# Reading a Two-Helix Binder Against a Basic Surface

## The surface under the binder

The target is a DUF4276 family protein from a Thermoprotei archaeon. The binder covers a patch built from two of the target's helical stretches and the loop beside them. One stretch runs from Thr14 to Arg25; the other includes Glu136, Arg139 and the run from Arg146 to Asp153. The patch is rich in positive charge (Lys17, Lys22, Arg25, Arg142, Arg144, Arg146, Arg150), with acidic Glu21, Glu136 and Asp153 among them and greasier ground at Val18, Ile141, Tyr147, Pro149 and Phe151.

Target sequence: MSSIDRILILTEDTYGKVFFEKIVRKLKERGVLFRGRGIDVKSVSAKPCDAKLSRVLEQLSVPVPYKHNYYRIVVVMDGDGRPREVCEKIRFHVPYSCSGIVKIVVVDYELEEWICLCLGIRYSGKPSVELSRYLEAKRGIRYRKRYLPRFADELDIDVLLKKSESFRKFYNSLLVN

Starting binder sequence: NHHRSRFEFIDDLLDQSEAVDQRMRRNAAAGGDRALQLELDAEERRLNRLLFAAMQMSEDDFQ

Co-folded model of the target and the binder:
Amino acid sequence: MSSIDRILILTEDTYGKVFFEKIVRKLKERGVLFRGRGIDVKSVSAKPCDAKLSRVLEQLSVPVPYKHNYYRIVVVMDGDGRPREVCEKIRFHVPYSCSGIVKIVVVDYELEEWICLCLGIRYSGKPSVELSRYLEAKRGIRYRKRYLPRFADELDIDVLLKKSESFRKFYNSLLVN
Amino acid sequence: NHHRSRFEFIDDLLDQSEAVDQRMRRNAAAGGDRALQLELDAEERRLNRLLFAAMQMSEDDFQ
């Protein structure tokens, strides 16, 4: 039985799905990732403490003939200011059967923190709030989550590698040698 | 459009969504014309449906 070895990025919602799809494209275009590397991005509507996450991970870890075998699943979640606690909740729901392929990445607050770092926006709480203030001053609009994928184009990989532990973990989780 | 990539299609819809948001802000600052508000709300809902559908597709399915 033959399946195609792929990496999966599992994110919280559809906006995150497109956000990470654009990041993967950016990494491939810059020569950071091998262009032929099979990377899928899927979203899950599950909180870190939700048993649904366990079922989803178990299902995703099962090879599908002639489609995929996920030999790495990178779970990316918002930390909401408590990244270590969120990470432990996610780890609790990782089935023992697939724990060897699951990598957990929890950003400190929200994915928007990566955007703030690249734009030089300081934040002490929710990055999306500060991003919204920035956009209001610059463009006369408030930030809305649907704009998240637009900001993938604003990301500077070198800045994020320097300034973000969570981005370094994400980035390193995609490297296979 | 058969010739646009999925990301280009999404980005075009996001540009339209930003324009709608700017119009909503201007309308509110001008006192909030109700007929215009209803028109902008409808356009926002239309754009959100198209965005969400395009964002959920795979690149293969989009083409």
């Amino acid at each position: 039985m033959s399946s195609i070895d792929r990496i999966l990025i599992l994110t919280e919602d559809t906006y995150g799905k497109v956000f990470f799809e654009k990041i993967v494209r950016k990494l491939k275009e810059r020569g950071v990732l091998f262009r032929g590397r099979g990377i899928d991005v899927k979203s899950v509507s599950a909180k870190p403490c939700d048993a649904k996450l366990s079922r989803v991970l178990e299902q995703l870890s099962v090879p599908v003939p002639y489609k995929h075998n996920y030999y790495r699943i990178v779970v990316v979640m918002d930390g909401d200011g408590r990244p270590r606690e969120v990470c432990e909740k996610i780890r609790f729901h990782v089935p023992y059967s697939c724990s060897g392929i699951v990598k957990i990445v929890v950003v400190d607050y929200e994915l928007e923190e990566w955007i703030c770092l690249c734009l030089g926006i300081r934040y002490s709480g929710k990055p999306s709030v500060e991003l919204s203030r920035y956009l209001e001053a610059k463009r006369g609009i408030r930030y809305r989550k649907r704009y998240l994928p637009r900001f993938a184009d604003e990301l500077d990989i070198d800045v994020l590698l320097k300034k973000s532990e969570s981005f370094r973990k994400f980035y390193n989780s995609l490297l296979v040698n | 459009n058969h010739h646009r990539s999925r990301f280009e299609f999404i980005d075009d819809l996001l540009d339209q969504s930003e324009a709608v948001d700017q119009r909503m802000r201007r309308n509110a600052a001008a006192g909030g014309d109700r007929a215009l508000q209803l028109e902008l709300d409808a356009e926002e809902r239309r754009l959100n449906r198209l965005l969400f559908a395009a964002m959920q597709m795979s690149e293969d399915d989009f083409q």

The binder is a 63-residue minibinder that uses two helices. On helix 1, Phe7 packs against the target's Val18, Glu21, Lys22 and Arg25, while Asp11, Asp15 and Asp21 pair with its basic residues. On helix 2, Glu44 pairs with the target's Arg144 and Arg146, and Met55 lies over Thr14, Tyr15, Val18 and Pro149. Everything below, structures and outcomes alike, is computed, not measured. Each mutant is compared with the running best, the design to beat at that moment.

## The two ends of the patch and the arginine corner

Problem: The first mutant carries R25Q, late in helix 1, and M55W, on helix 2. In what direction, if any, do these substitutions move predicted binding?

Solution: Downward, and by a wide margin in the prediction, so the starting design stays the running best. Arg25 had bonded to the backbone of the target's Gly140 and packed there; Met55 had covered Thr14, Tyr15, Val18 and Pro149. The mutant settles into no trustworthy pose, so there are no new contacts to read. Tryptophan's bulk may be hard to fit at 55, but the pair is not separated.

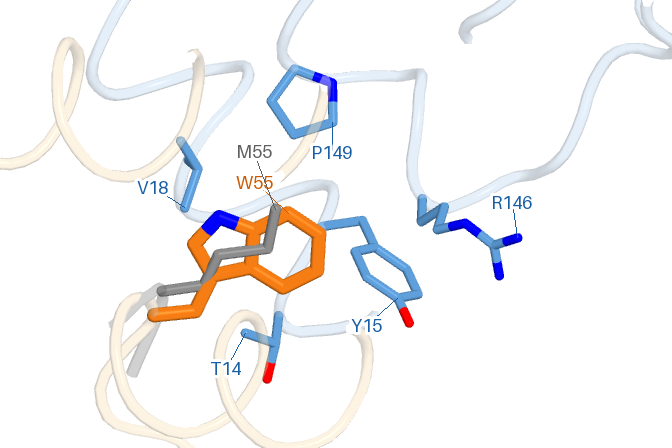
The binder's M55W substitution, old side chain gray and new one orange, laid onto the earlier design's pose, with the target's Thr14, Tyr15, Val18, Arg146 and Pro149 in blue. Only one of the repeated predictions is pictured each time, with dashes for its possible hydrogen bonds; only those that persist from model to model count as bonds in the text.

Problem: The next mutant combines D11E, E18L and R25K on helix 1 with E44K on helix 2. Is binding predicted to be tighter or looser?

Solution: Looser, plainly so, and the running best is unchanged. Glu11 keeps Asp11's salt bridges to the target's Lys22 and Arg150. Leu18 still packs on Ile141 and adds Tyr147, while Lys25 trades Gly140 for a salt bridge with Glu136. Lys44, however, replaces an acid that paired with Arg144 and Arg146. Putting positive charge beside those arginines probably hurts, though four substitutions share the result.

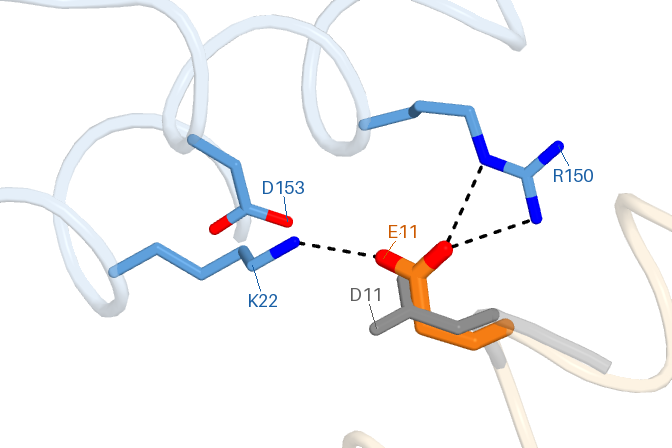
The binder's D11E substitution beside the target's Lys22, Arg150 and Asp153.

Problem: Now F7L, near the start of helix 1, joins E44K. After these substitutions, does predicted binding to the target go down?

Solution: Yes, it is predicted to go down, clearly, and the running best stands. Leu7 still touches the target's Lys22 and Arg25 but loses Val18 and Glu21. Lys44 again sits near Arg144 and Arg146 with the wrong charge. Asn48 gains packing on Arg146, while Gln22 loses its bond to the backbone of Arg139. A smaller side chain at 7 and repulsion at 44 may both contribute.

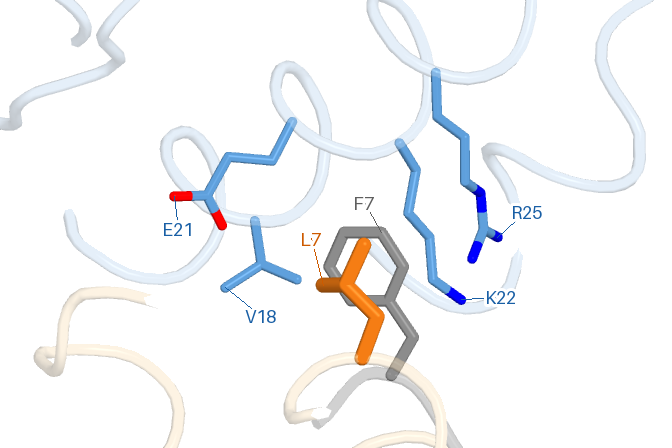
The binder's F7L substitution beside the target's Val18, Glu21, Lys22 and Arg25.

## The middle of helix 1

Problem: This mutant brings S17I, E18R and R25Q on helix 1, plus N48D on helix 2. In what direction, if any, does predicted binding move?

Solution: No clear direction; the prediction is about level, and the running best is kept. Ile17 packs on the target's Arg146, where Ser17 had hydrogen-bonded. Arg18 reaches Ile141 and Tyr147 but comes near Arg150, a like charge. Gln25 only grazes Gly140 and Arg142, while Asp48 turns a hydrogen bond with Arg146 into a salt bridge. Gains and losses plausibly cancel.

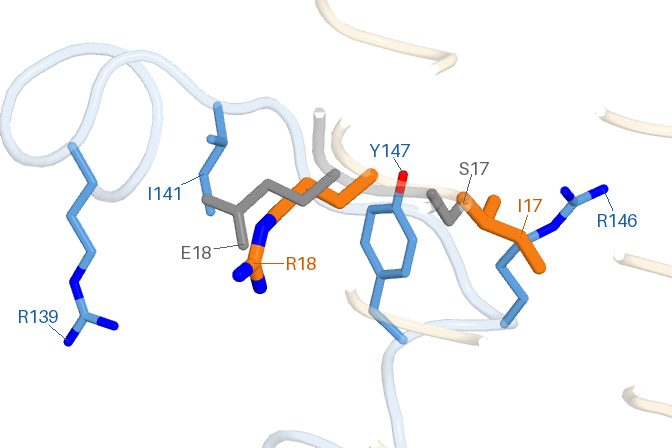
The binder's S17I and E18R substitutions beside the target's Arg139, Ile141, Arg146 and Tyr147.

Problem: F7D and S17V come together, both on helix 1. Tighter or looser, by prediction?

Solution: Looser, by a plain step, so nothing is carried forward. Asp7 forms a salt bridge with the target's Arg25 but gives up Phe7's packing on Val18, Glu21 and Lys22. Val17 swaps a hydrogen bond with Arg146 for packing on Arg146 and Tyr147. Met55 and Met57 gain backbone hydrogen bonds to Lys17. A short acid probably cannot replace the broad cover of an aromatic ring, even with a new charge pair.

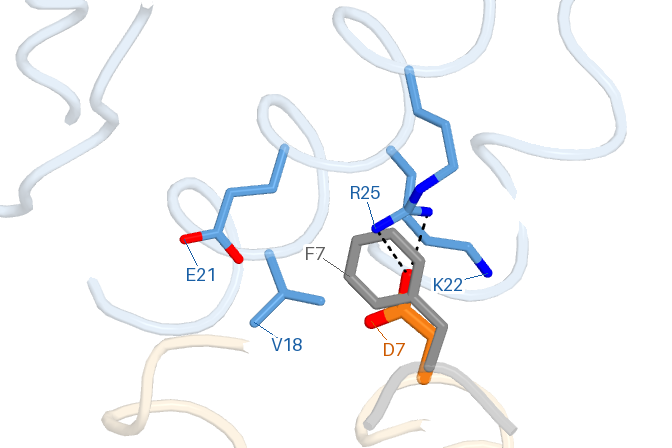
The binder's F7D substitution beside the target's Val18, Glu21, Lys22 and Arg25.

Problem: E18M, in the middle of helix 1, is paired with E39A on helix 2. Does predicted binding go down?

Solution: No, it is predicted to go up instead, by a plain step, and this mutant becomes the running best, carrying both substitutions. Glu18 had packed only on the target's Ile141; Met18 packs on Ile141, Tyr147, Arg150 and Phe151. Position 39 has no steady contact with the target before or after. The likely reason is that a longer-reaching, uncharged side chain suits this greasy ground, though the pair was only tried together.

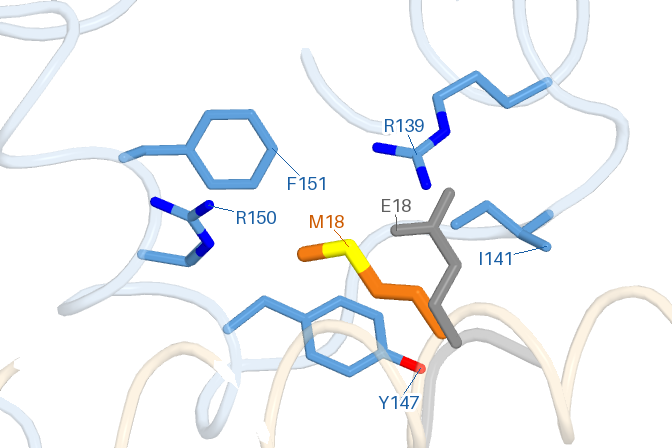
The binder's E18M substitution beside the target's Arg139, Ile141, Tyr147, Arg150 and Phe151.

## Around Arg150 and the Lys17 edge

Problem: To the new running best, the next mutant adds L14S on helix 1 and E44D on helix 2. Which way, if any, is binding predicted to move?

Solution: Downward, steeply, and the running best holds. Leu14 had packed on the target's Arg150, and Glu44 had paired with Arg144 and Arg146. With both changed, the model gives no binding pose firm enough to interpret. Serine is small and polar, so it probably offers little packing at 14, but the shorter acid at 44 cannot be ruled out as a cause.

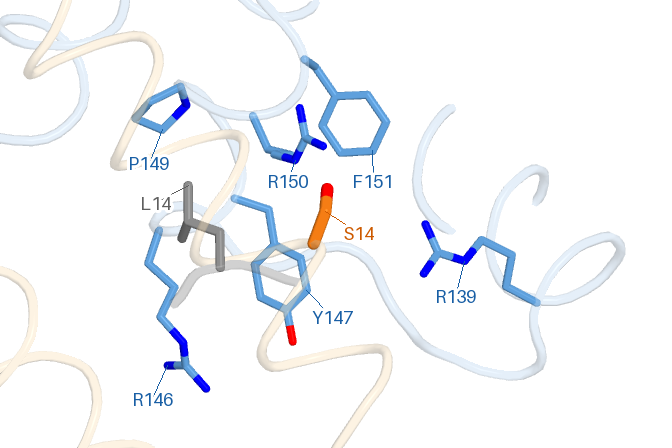
The binder's L14S substitution, laid onto the earlier design's pose, beside the target's Arg139, Arg146, Tyr147, Pro149, Arg150 and Phe151.

Problem: Four substitutions arrive at once: F7Y and D15P on helix 1, E44L and F52L on helix 2. Is the predicted grip tighter or looser?

Solution: Much looser, according to the prediction, and the running best is untouched. The old side chains packed on the target's Val18 to Arg25 stretch (Phe7), paired with Arg150 (Asp15), paired with Arg144 and Arg146 (Glu44) and packed on Thr14 (Phe52). No reliable complex replaces them. Proline tends to break helices, and D15P also removes a charge, so it is a reasonable suspect, not a proven one.

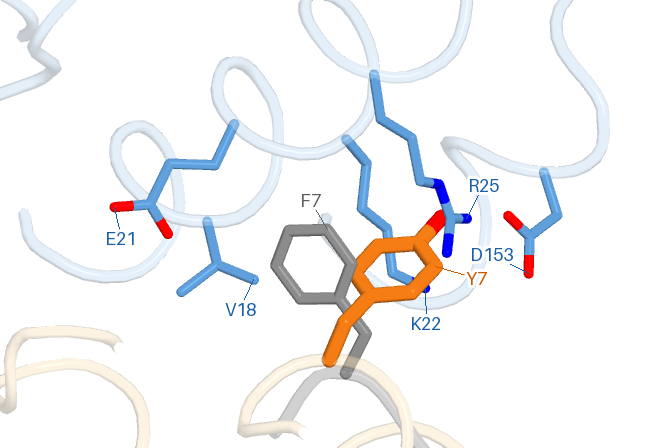
The binder's F7Y substitution, laid onto the earlier design's pose, beside the target's Val18, Glu21, Lys22, Arg25 and Asp153.

Problem: R6K, F7M and R25H on helix 1 are joined by M57Q in the loop after helix 2. Does predicted binding fall?

Solution: Yes, a plain fall is predicted, and the running best remains. Lys6 stays near the target's Lys17, a like charge, but loses Arg6's salt bridge with Glu21. Met7 keeps Glu21, Lys22 and Arg25 but not Val18. His25 packs on Glu136 and Gly140, while Gln57 merely grazes Lys17, where Met57 had made a backbone hydrogen bond. The lost charge pair at Glu21 may be part of the cost.

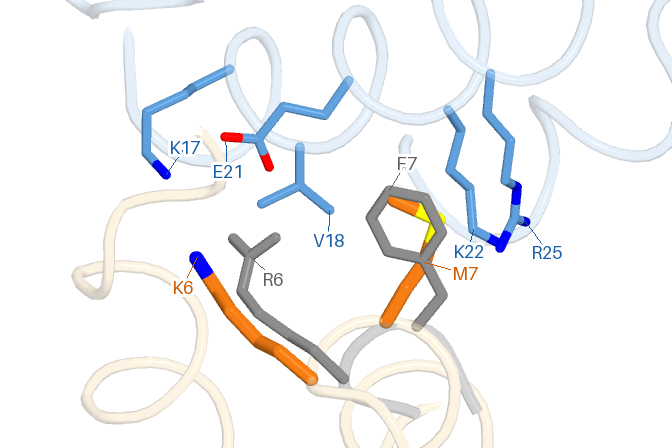
The binder's R6K and F7M substitutions beside the target's Lys17, Val18, Glu21, Lys22 and Arg25.

Problem: R6H and M18R are both on helix 1. In what direction, if any, do they shift predicted binding?

Solution: Downward, by a large predicted margin, leaving the running best in place. His6 finds no steady partner, so the salt bridge with the target's Glu21 is gone. Arg18 keeps Ile141 and Tyr147, loses Phe151 and sits near Arg150. Like charges there are probably unhelpful, yet arginine at 18 appeared earlier in a mutant that held level, so this cannot be the whole story.

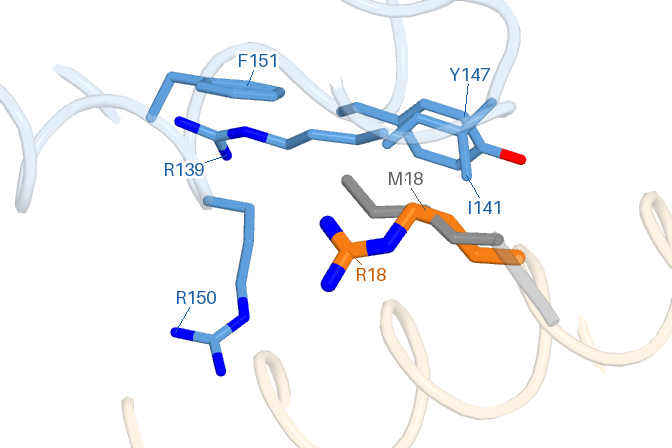
The binder's M18R substitution beside the target's Arg139, Ile141, Tyr147, Arg150 and Phe151.

## Helix 1 core, helix 2 and their shared ground

Problem: The next mutant takes L14I and D21E on helix 1, M55A on helix 2 and D61E near the chain's end. Tighter or looser?

Solution: Tighter, by a plain predicted step, and all four substitutions pass into the running best. Ile14 packs on the target's Tyr147 and Pro149 as well as Arg150. Glu21 keeps its salt bridge with Arg144 and its bond to Tyr147, and adds one to the backbone of Arg142. Ala55 only skims the surface Met55 had packed on, but nearby Leu51 now packs on Tyr15 and Arg146. Position 61 has no steady contact either way. Fuller packing at 14 may help, but credit belongs to the group.

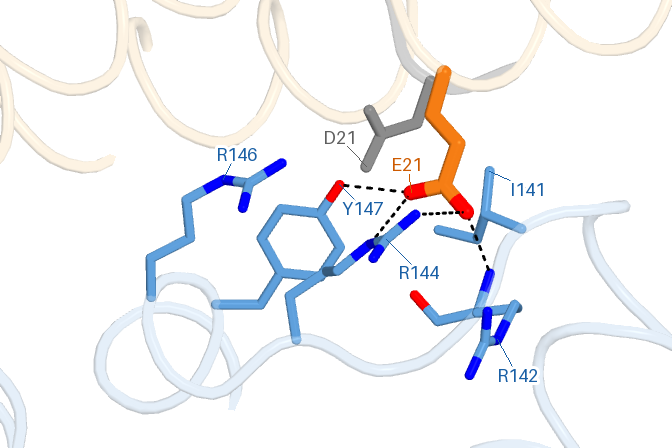
The binder's D21E substitution beside the target's Ile141, Arg142, Arg144, Arg146 and Tyr147.

Problem: R6L and D11K on helix 1 meet N48D and A55H on helix 2. Does predicted binding go down?

Solution: Yes, sharply, in the model's estimate, and the running best is retained. Arg6 had paired with the target's Glu21, Asp11 with Lys22 and Arg150, and Asn48 had bonded to and packed on Arg146. The mutant yields no dependable pose. D11K puts a positive charge where an acid had faced two positive residues, a likely but unisolated cause.

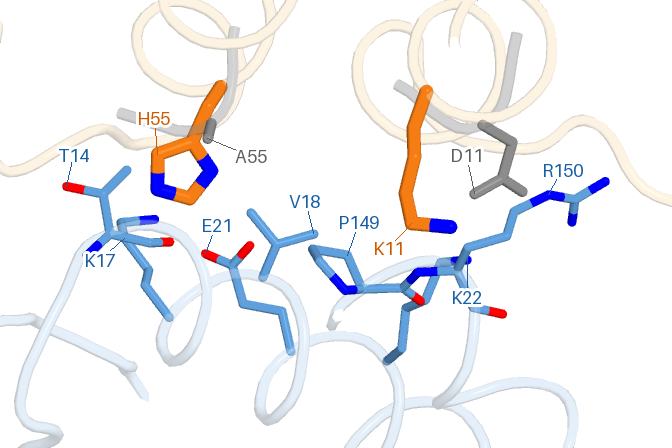
The binder's D11K and A55H substitutions, laid onto the earlier design's pose, beside the target's Thr14, Lys17, Val18, Glu21, Lys22, Pro149 and Arg150.

Problem: D15S is combined with M18E, which restores the starting residue at 18. Which way does predicted binding go, if it moves?

Solution: Downward, plainly, so the running best keeps Asp15 and Met18. Ser15 holds the target's Arg150 by a hydrogen bond instead of a salt bridge. Glu18 pairs with Arg150 and still packs on Ile141 and Tyr147, but loses Phe151. Asp11 loses its own salt bridge with Arg150. Neutral serine probably holds an arginine less firmly than an acid does, though M18E shares the result.

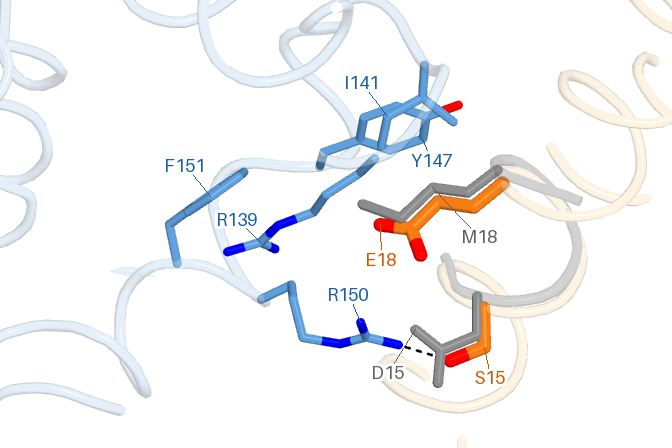
The binder's D15S and M18E substitutions beside the target's Arg139, Ile141, Tyr147, Arg150 and Phe151.

Problem: F7M and I14E on helix 1 come with F52M and Q56E on helix 2. Is binding predicted to be tighter or looser?

Solution: Far looser, by prediction, and the running best survives. Glu14 touches the same target residues as Ile14: Tyr147, Pro149 and Arg150. Met7 loses Arg25, Met52 keeps Thr14 and Tyr15, and Glu56 only brushes Thr14 and Lys17. Asn48 and Leu51 both let go of Arg146. A charged side chain probably suits the packed spot at 14 poorly, but the contacts do not settle which substitution matters most.

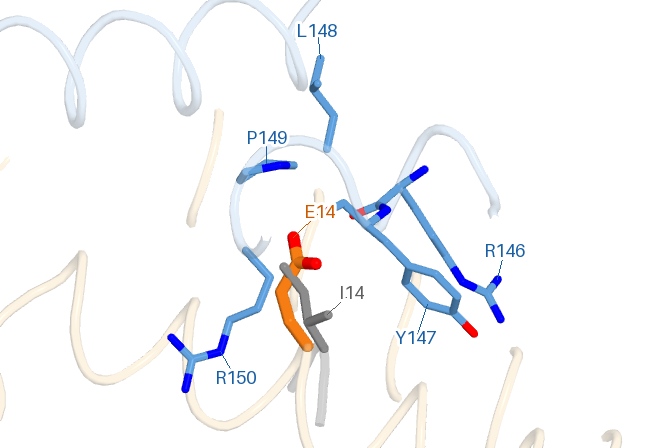
The binder's I14E substitution beside the target's Arg146, Tyr147, Leu148, Pro149 and Arg150.

## Phe7 and the loop side again

Problem: F7W, I14L and Q22Y on helix 1 are tried with M57Y in the loop. Does predicted binding go down?

Solution: Yes, a long way down in the prediction, and the running best is not replaced. Trp7 packs on the same four target residues as Phe7. Leu14 loses Tyr147, and Tyr22 packs on Gly140 and Ile141 but gives up the bond to the backbone of Arg139. Tyr57 makes only light contact with Lys17 and Glu21. These modest changes do not explain so large a drop.

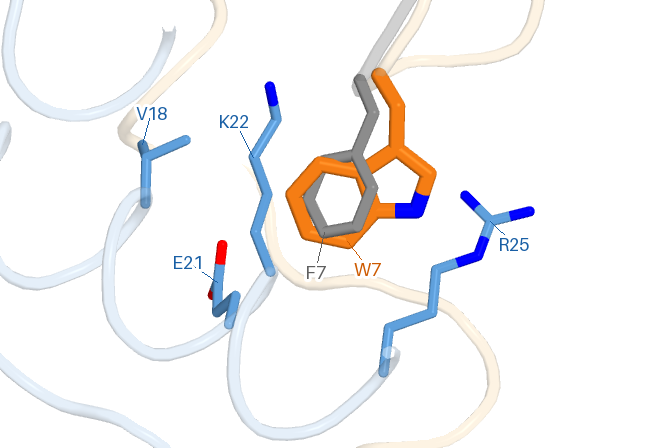
The binder's F7W substitution beside the target's Val18, Glu21, Lys22 and Arg25.

Problem: M18F and E21V on helix 1 accompany F52Y and Q56T on helix 2. In what direction, if any, is binding expected to move?

Solution: Downward, and far, on the computed ranking; the running best stays. Met18 had packed on the target's Ile141, Tyr147 and Phe151, while Glu21 had paired with Arg144 and bonded to Tyr147 and the backbone of Arg142. No credible pose shows what replaces them. Valine cannot form Glu21's salt bridge, which may matter, but four substitutions are entangled here.

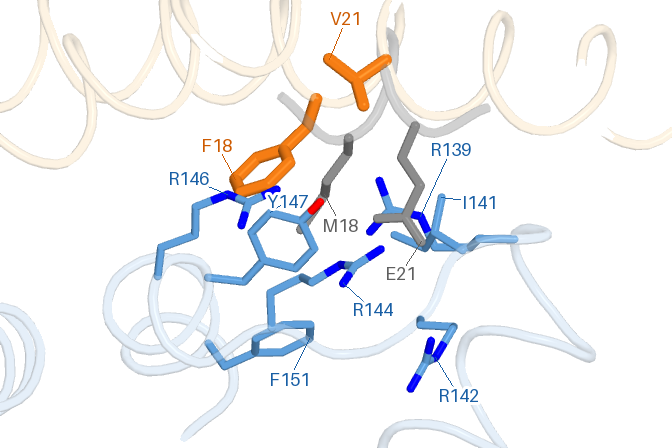
The binder's M18F and E21V substitutions, laid onto the earlier design's pose, beside the target's Ile141, Arg142, Arg144, Arg146, Tyr147, Phe151 and Arg139.

Problem: F7M and S17L, both on helix 1, form the next mutant. Tighter or looser?

Solution: Neither, really; predicted binding is about the same, and the running best is kept. Met7 still packs on the target's Glu21, Lys22 and Arg25, losing only Val18. Leu17 packs on Arg146 in place of Ser17's hydrogen bond. The small loss and the exchange may roughly balance.

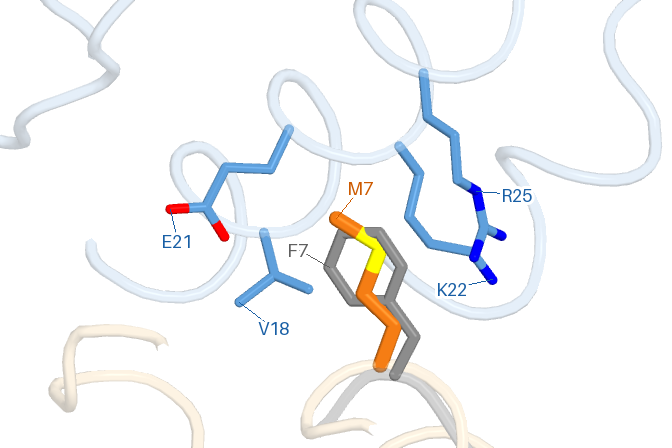
The binder's F7M substitution beside the target's Val18, Glu21, Lys22 and Arg25.

## The design that stands at the end

The overall best is the mutant that brought in L14I, D21E, M55A and D61E on top of E18M and E39A. It is predicted to bind far better than the starting design, with a confident modelled interface.

Final binder sequence: NHHRSRFEFIDDLIDQSMAVEQRMRRNAAAGGDRALQLALDAEERRLNRLLFAAAQMSEDEFQ

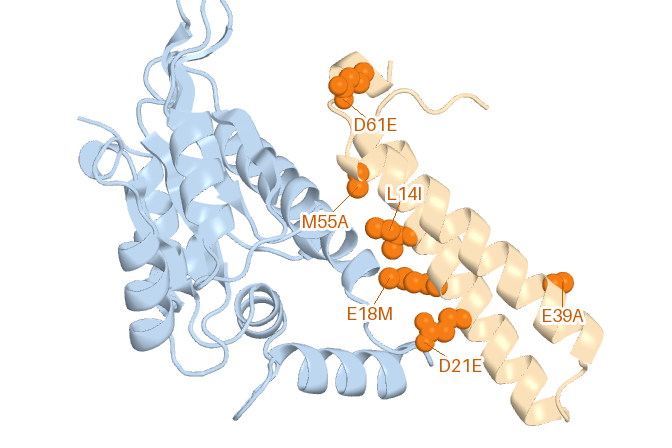
The whole final complex, with the target pale blue, the binder pale orange and the side chains that differ from the start shown as orange spheres.

## What this target wants from a binder

The predictions favor a helix 1 that alternates acids with greasy side chains. Acids at 11, 15 and 21 answer the target's Lys22, Arg150 and Arg144; every mutant that changes 11 or 15 falls, while glutamate at 21 belongs to the best design. At 14 and 18, uncharged, well-packing side chains look best: isoleucine and methionine are the favored pair, over Tyr147 and its neighbours. Polar or charged residues at 14 appear only in mutants that drop steeply.

Phe7 is worth keeping, since no replacement improves the prediction, though methionine holds level in one pairing. Arg6 is also best kept for its salt bridge with the target's Glu21. Position 17 is more forgiving: serine, isoleucine and leucine all appear in designs of similar predicted strength.

On helix 2, an acid at 44 suits the target's Arg146; lysine there appears only in weaker mutants. Small alanine is accepted at 55, while tryptophan and histidine appear only in failed combinations.

Avoid extra positive charge facing the arginines, and avoid proline within helix 1. Most of these lessons come from substitutions made together, so they are leanings of the model to be tested one at a time, not settled rules.